# Designing a nanobody against MqsR

MqsR is an mRNA interferase from Gammaproteobacteria, the RNA-cleaving toxin of a toxin–antitoxin pair. The site considered here spans several strands, nearby loops and part of a helix.

Target sequence: MAEYRLEDVRKAAQQLNIEYRGRKVQRDAANLGYEICDVADCLCQLTERDFKKTHYRAIGPPDDEYICRYTKVVFDKERVDELYVKFSLIDNYLVVELASFHLPQF

Starting nanobody (VHH) sequence: EVQLVESGGGLVQPGGSLRLSCAASGFTVSSHIMSWVRQAPGKGLEWIGRILRKFGSYYNPSLKSLVTISRDNSKNTLYLQMNSLRAEDTATYYCARYNDDVDDDSDNGYDNYYWGQGTTVTVSS

The predicted pose of the binder on its target:
Amino acid sequence: MAEYRLEDVRKAAQQLNIEYRGRKVQRDAANLGYEICDVADCLCQLTERDFKKTHYRAIGPPDDEYICRYTKVVFDKERVDELYVKFSLIDNYLVVELASFHLPQF
Amino acid sequence: EVQLVESGGGLVQPGGSLRLSCAASGFTVSSHIMSWVRQAPGKGLEWIGRILRKFGSYYNPSLKSLVTISRDNSKNTLYLQMNSLRAEDTATYYCARYNDDVDDDSDNGYDNYYWGQGTTVTVSS
Repeated sequence: MAEYRLEDVRKAAQQLNIEYRGRKVQRDAANLGYEICDVADCLCQLTERDFKKTHYRAIGPPDDEYICRYTKVVFDKERVDELYVKFSLIDNYLVVELASFHLPQF
Repeated sequence: EVQLVESGGGLVQPGGSLRLSCAASGFTVSSHIMSWVRQAPGKGLEWIGRILRKFGSYYNPSLKSLVTISRDNSKNTLYLQMNSLRAEDTATYYCARYNDDVDDDSDNGYDNYYWGQGTTVTVSS
């Protein structure tokens, strides 16, 4: 069971209330061709079946991990990306703190 | 070289207030998520809160009413304001910066942060 409700994730993402946790996640999204609105749209399309696990840490809030398939339109053609997405909801669930946004490893 | 130096700790009476400082060098504090964490004697680490780049601060719910995190960009310094201090707030207080070049995948969390050496606060009559 995920730590954060996807309804709350969608509300934050729809307002583009997304903070990249570090430079790596920002670069990873950019390298895939995802601007902030693309990242938000991906977050809004997550389903419970995409959920993998929750990461619990002593020095911060927990992060939920998803692996999902997202259809991106590139030059009027569809591209299906499989994405590793990890985040927490912070500030009373108003902001997505995005920890990971990249292709799955292995 | 990233360095974080905490200061402002000491002895304070219960009910008192204290402001801790974290002087940063090797990076600009406003460009990173910054955190305060504490460790009471013989206990594990306890997260206090974070200040984001563009969305303000958020806190451990158990501490939310007692603490405020802020920064002064002209001094490249992070602050922790603590009010209504109690004996259980006795701890070593650390500031930490998230490492930009990794995913936060570690189960222990320590490997993903740069840490200061800490400043000790003792709350005692």

All structures are computed, and each effect described rests on a model's assessment of the interface, not on measurement. Numbering runs sequentially along each chain, with no antibody scheme. Each mutant is compared with its parent sequence, the best design so far.

## 1. H32Y

Binder H32, in CDR1, only grazes target R23. Does H32Y cost any binding?

Prediction: No, binding holds, and the parent sequence stays. Y32 hydrogen-bonds to R23, apparently for little net gain.

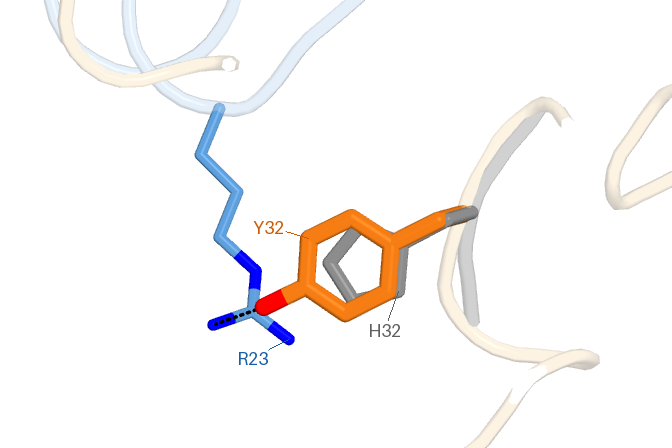
H32Y beside target R23, with the old side chain gray, the new one orange and target residues blue. Only one of the repeated predictions is pictured each time, with dashes for its possible hydrogen bonds; the discussion ignores those that don't recur across predictions.

## 2. G109D

Binder G109, in CDR3, makes faint contact with target I59. Should G109D bind worse than its parent?

Prediction: No, it should bind better, and it becomes the parent sequence. D109 forms a salt bridge with target R57 and hydrogen-bonds to the backbone of A58 and I59. The added carboxylate probably helps secure this target loop.

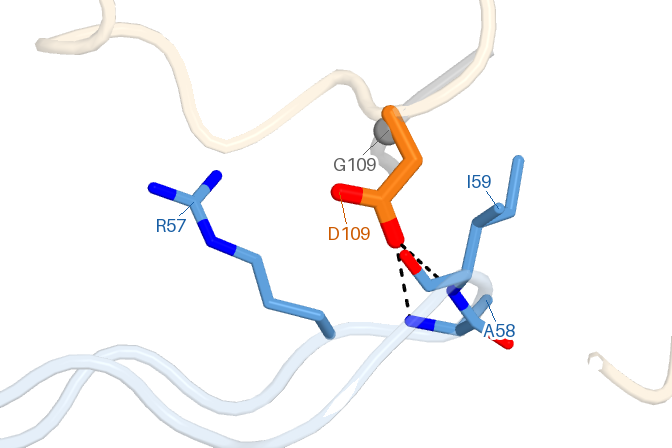
G109D with target R57, A58 and I59.

## 3. Y98F

Binder Y98, in CDR3, rests against target R21 and G22. Is Y98F worth synthesizing for tighter binding?

Prediction: Probably not; binding looks unchanged. F98 only brushes those residues, suggesting that the hydroxyl and the closer fit contribute little.

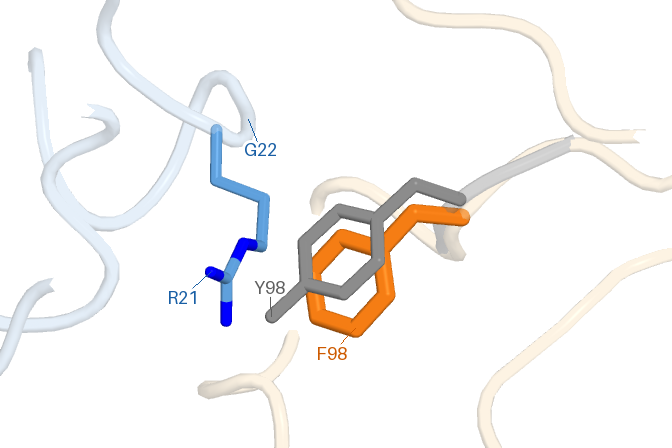
Y98F with target R21 and G22.

## 4. Y58R

Binder Y58, in CDR2, lies against target P61 and I90 and hydrogen-bonds to E97. Which way does Y58R move binding?

Prediction: Neither way. R58 still meets P61 and I90 and bonds to the target's L89 backbone instead of E97. Its long side chain may stand in for the ring.

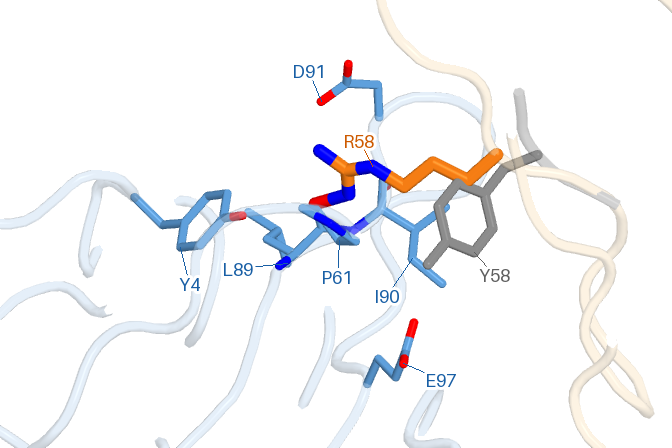
Y58R with target P61, L89, I90 and E97.

## 5. D101I

Binder D101, in CDR3, forms a salt bridge with target R27. Does D101I improve or worsen binding?

Prediction: Neither; it looks neutral. I101 loses the bridge and only skims target K24, so this charge pair seems dispensable.

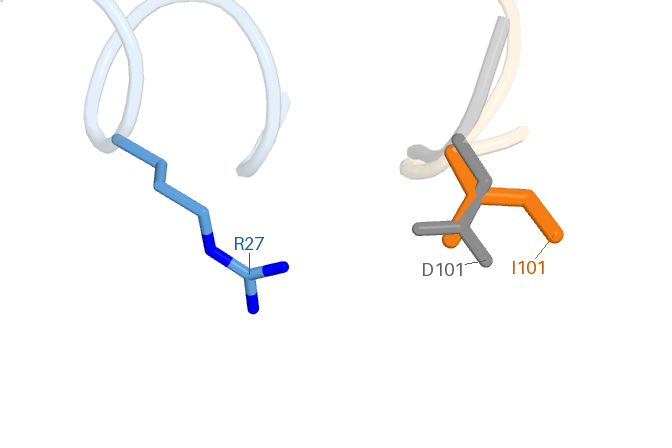
D101I with target R27.

## 6. D101E and V102E

In the binder's CDR3, D101 pairs with target R27, while V102 hardly reaches target K24. Do D101E and V102E together cost any binding?

Prediction: No cost; binding holds. E101 bridges to both R23 and R27 of the target, and E102 stays at the fringe of K24. Competition from water may offset the extra pairing.

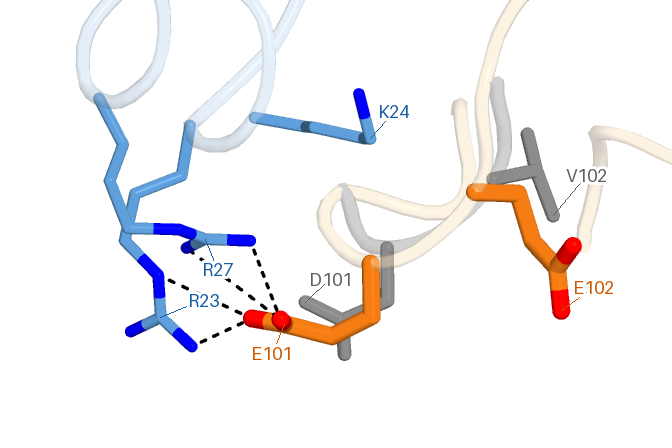
D101E and V102E with target R23, K24 and R27.

## 7. R53E

Binder R53, in CDR2, holds target E19 by a salt bridge and a backbone hydrogen bond, and also bonds to the Y20 backbone. Should R53E bind worse than the parent sequence?

Prediction: No, about the same. E53 keeps its backbone bond but puts a negative charge near E19. A new salt bridge with target R23 may compensate.

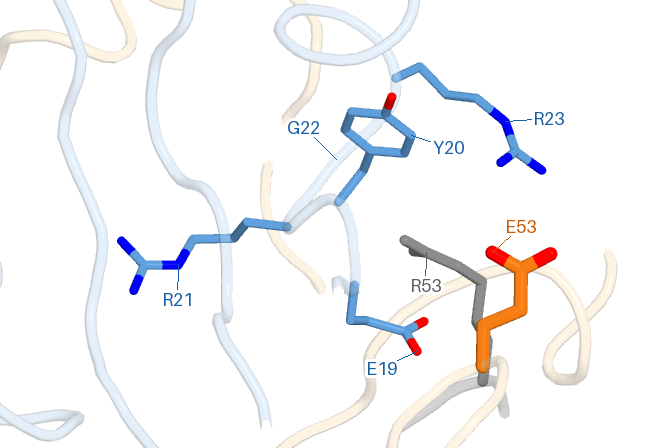
R53E with target E19, Y20 and R23.

## 8. R53G

Binder R53 again starts out engaging target E19 and Y20. Is R53G worth making for tighter binding?

Prediction: No, it probably binds worse. G53 retains only the backbone bond to E19. Since glutamate is tolerated here, glycine's flexibility is a likelier cause than the missing positive charge.

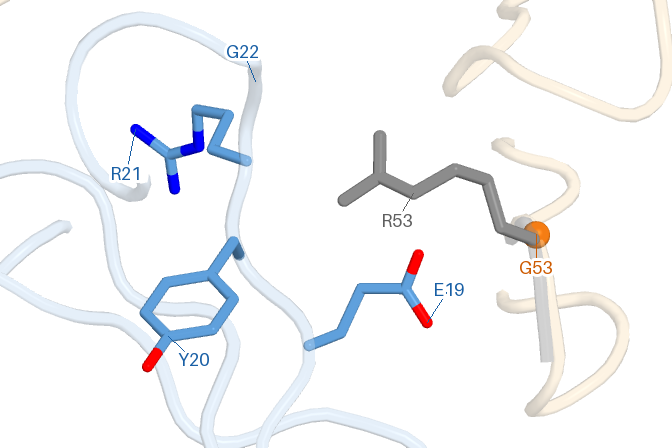
R53G with target E19 through G22.

## 9. Y58L and Y98L

Binder Y58 contacts target P61, I90 and E97, and binder Y98 contacts target R21 and G22. In which direction do Y58L and Y98L shift binding?

Prediction: No clear shift. L58 keeps P61 and I90 but loses the E97 hydrogen bond, while L98 keeps R21. Aliphatic side chains appear adequate in place of both rings.

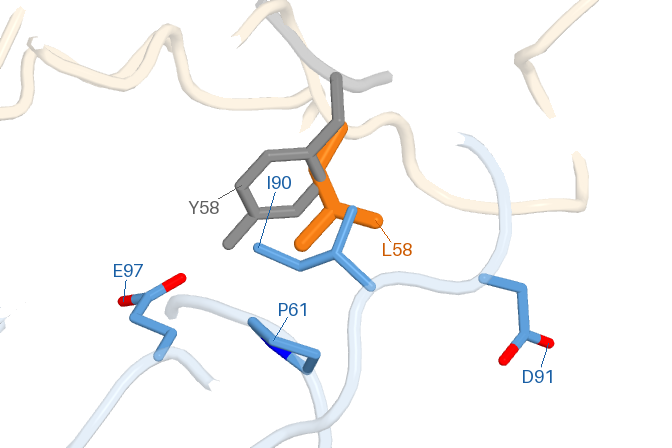
Y58L with target P61, I90 and E97.

## 10. S57A

Binder S57, in CDR2, has no consistent contact with the target. Does S57A help or hurt binding?

Prediction: It helps, and the mutation is carried forward. The A57 backbone hydrogen-bonds to target Y93, which also gains contact with binder F55. Alanine may let CDR2 settle against this tyrosine.

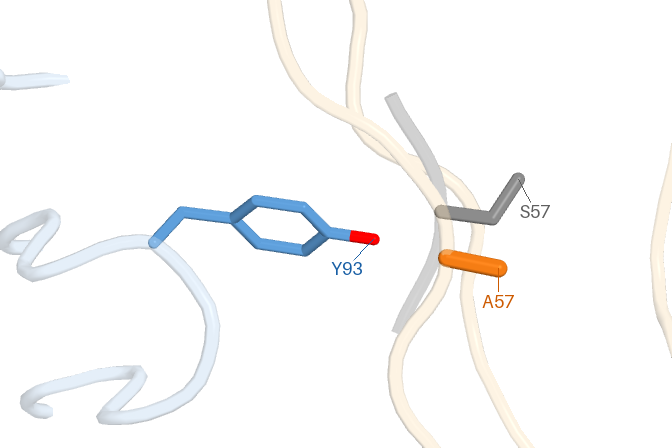
S57A with target Y93.

## 11. D104L

Binder D104, in CDR3, forms salt bridges with target R21 and R57, and its backbone bonds to R57 and K86. Does D104L cost any binding?

Prediction: Yes, a great deal. L104 keeps only the K86 bond, and binder F55 and A57 lose target Y93. A nonpolar side chain probably suits these positively charged surroundings poorly.

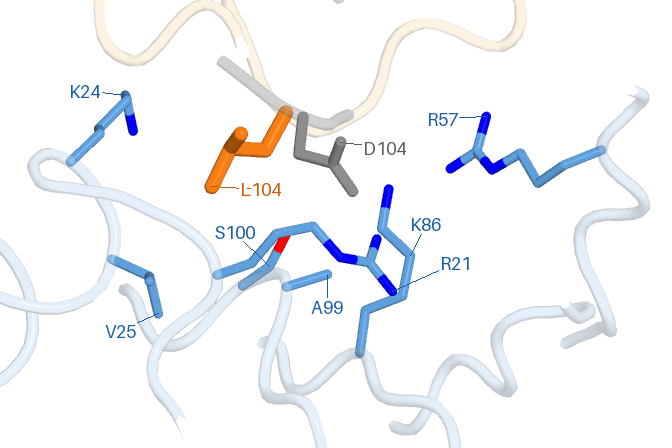
D104L with target R21, K24, R57 and K86.

## 12. I33A

Binder I33, in CDR1, sits against target R21 and E97. Should I33A bind worse than its parent?

Prediction: Yes, worse. A33 scarcely reaches R21 and loses E97. Isoleucine's bulk likely fills a space that a methyl group cannot.

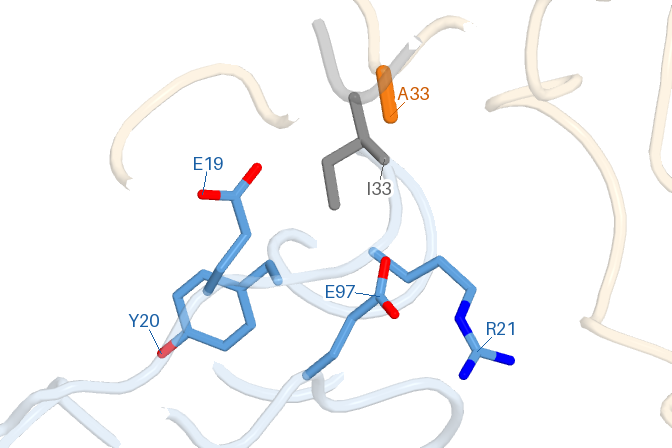
I33A with target R21 and E97.

## 13. R53V and Y98I

Binder R53 engages target E19 and Y20, while binder Y98 leans on target R21 and G22. Is a mutant with R53V and Y98I worth synthesizing?

Prediction: Yes, it likely binds better, and it becomes the parent sequence. V53 keeps the backbone bond to E19, I98 keeps R21, and binder F55 adds a backbone bond to E19. The β-branched side chains may steady their loops, but neither mutation can be credited alone.

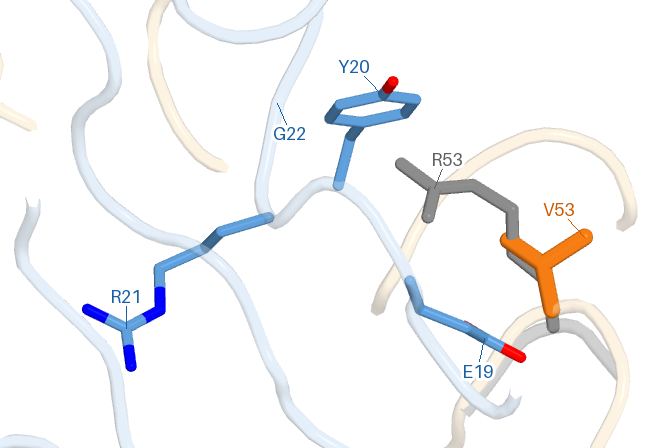
R53V with target E19 through G22.

## 14. H32Y

In the new parent sequence, binder H32 still only brushes target R23. Which way does H32Y move binding here?

Prediction: No directional change. Y32 lies along R23 and hydrogen-bonds to it, again suggesting that added contact from this position is worth little.

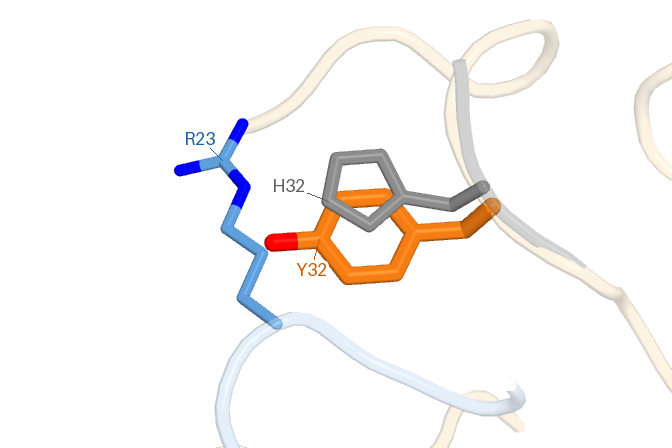
H32Y with target R23.

## 15. A57F and D104Y

Binder A57 bonds through its backbone to target Y93. Binder D104 now forms a salt bridge with target K24, touches S100 and bonds to K86. Do A57F and D104Y improve or worsen binding?

Prediction: They worsen it greatly. F57 keeps the Y93 bond, while Y104 meets target R21 and makes backbone bonds to R57 and K86 but has no salt bridge. Losing that charge is a plausible cause, as with D104L, though bulk at binder position 57 may contribute.

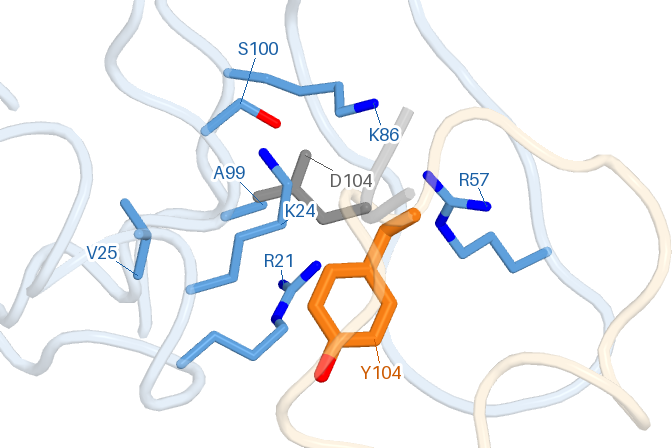
D104Y with target R21, K24, R57 and K86.

## 16. A57Y

Binder A57 contacts the target through its backbone bond to Y93. Does A57Y cost any binding?

Prediction: Yes, binding weakens. Y57 makes no lasting target contact, and binder L52 also loses Y93. The large ring probably disturbs how CDR2 sits.

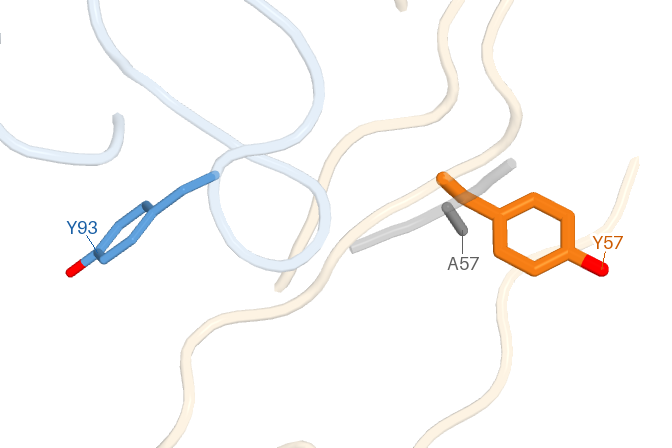
A57Y with target Y93.

## 17. L52K

Binder L52, in CDR2, nestles against target E19 and Y93. Should L52K bind worse than the parent sequence?

Prediction: Yes, far worse. K52 touches target E19 and I90 and gains a salt bridge with D91, but binder positions 52, 55 and 57 all lose Y93, and F55 loses its backbone bond to E19. The new charge pair seems a poor trade for that network.

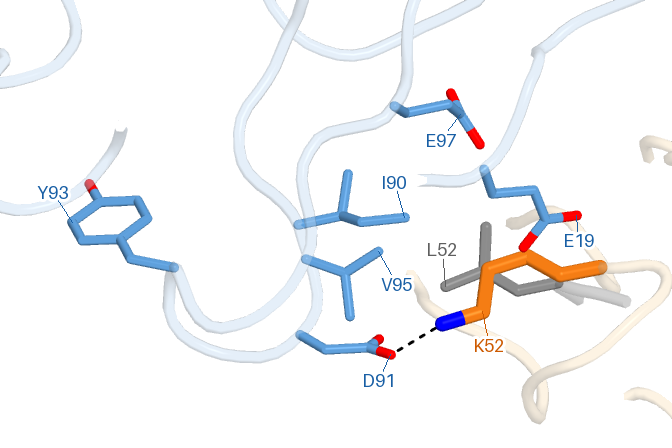
L52K with target E19, I90, D91 and Y93.

## 18. R50W and D105V

Binder R50, in CDR2, forms a salt bridge with target E97 and bonds to the I59 backbone. Binder D105, in CDR3, touches target Y84 and hydrogen-bonds to S100 and H102. Are R50W and D105V worth making together?

Prediction: No, the mutant probably binds far worse. W50 contacts target R21, P61, I90 and V95, and V105 keeps only Y84. Added nonpolar contact apparently cannot replace the lost polar bonds, though either mutation could be responsible.

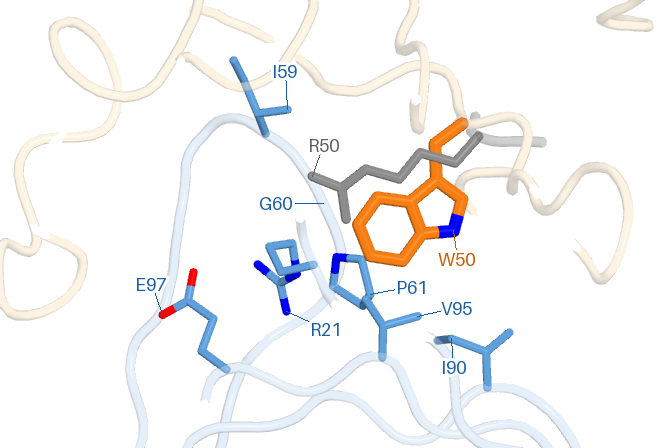
R50W with target R21, I59, P61, I90, V95 and E97.

## 19. V53E and D105E

Binder V53 bonds through its backbone to target E19, and binder D105 contacts target Y84, S100 and H102. In which direction do V53E and D105E shift binding?

Prediction: Downward; binding deteriorates. E53 pairs with target R23 but brings like charge near E19. E105 reaches target Q105 and loses the hydrogen bonds to S100 and H102. Repulsion, excess side-chain length or both may explain the decline.

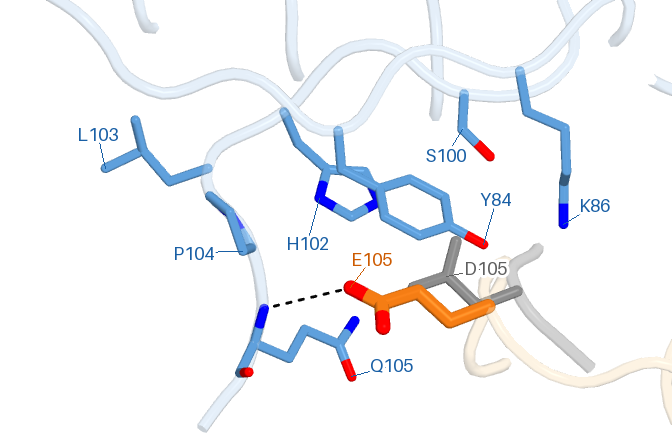
D105E with target Y84, S100, H102 and Q105.

## The best design

The best design is mutant 13, carrying R53V, S57A, Y98I and G109D. It is predicted to bind far better than the starting nanobody, and its interface is modelled with confidence.

Final sequence: EVQLVESGGGLVQPGGSLRLSCAASGFTVSSHIMSWVRQAPGKGLEWIGRILVKFGAYYNPSLKSLVTISRDNSKNTLYLQMNSLRAEDTATYYCARINDDVDDDSDNDYDNYYWGQGTTVTVSS

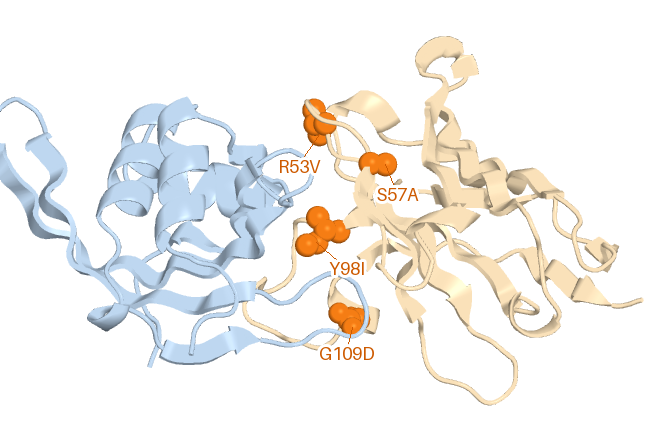
The final complex, with the target pale blue, the binder pale orange and side chains that differ from the start as orange spheres.

## What MqsR wants from a binder

The predictions favor well-placed acidic residues in CDR3. Binder D104 sits among basic target side chains, and both mutants that replace it fare far worse. Binder D109 grips the target loop around I59, a residue also surrounded by binder V37, L45, W47, Y113 and W115. Charge at binder positions 101 and 102 seems to matter little.

In CDR2, the predictions favor a close fit to target E19 and Y93, with nonpolar leucine at binder position 52 and small alanine at 57. Binder V53 and I98 are favored as a pair, and I33 supplies useful bulk against target R21 and E97. Binder R50 and D105 are sensible to keep for their polar bonds, although the evidence comes only from double mutants. Binder positions 32 and 58 tolerate the replacements tried.

On the binder, the predictions argue against lysine at 52, glycine at 53, tyrosine at 57, alanine at 33 and bulky uncharged residues at 104. They also caution against judging a mutation by a new salt bridge or hydrogen bond without checking which contacts it displaces.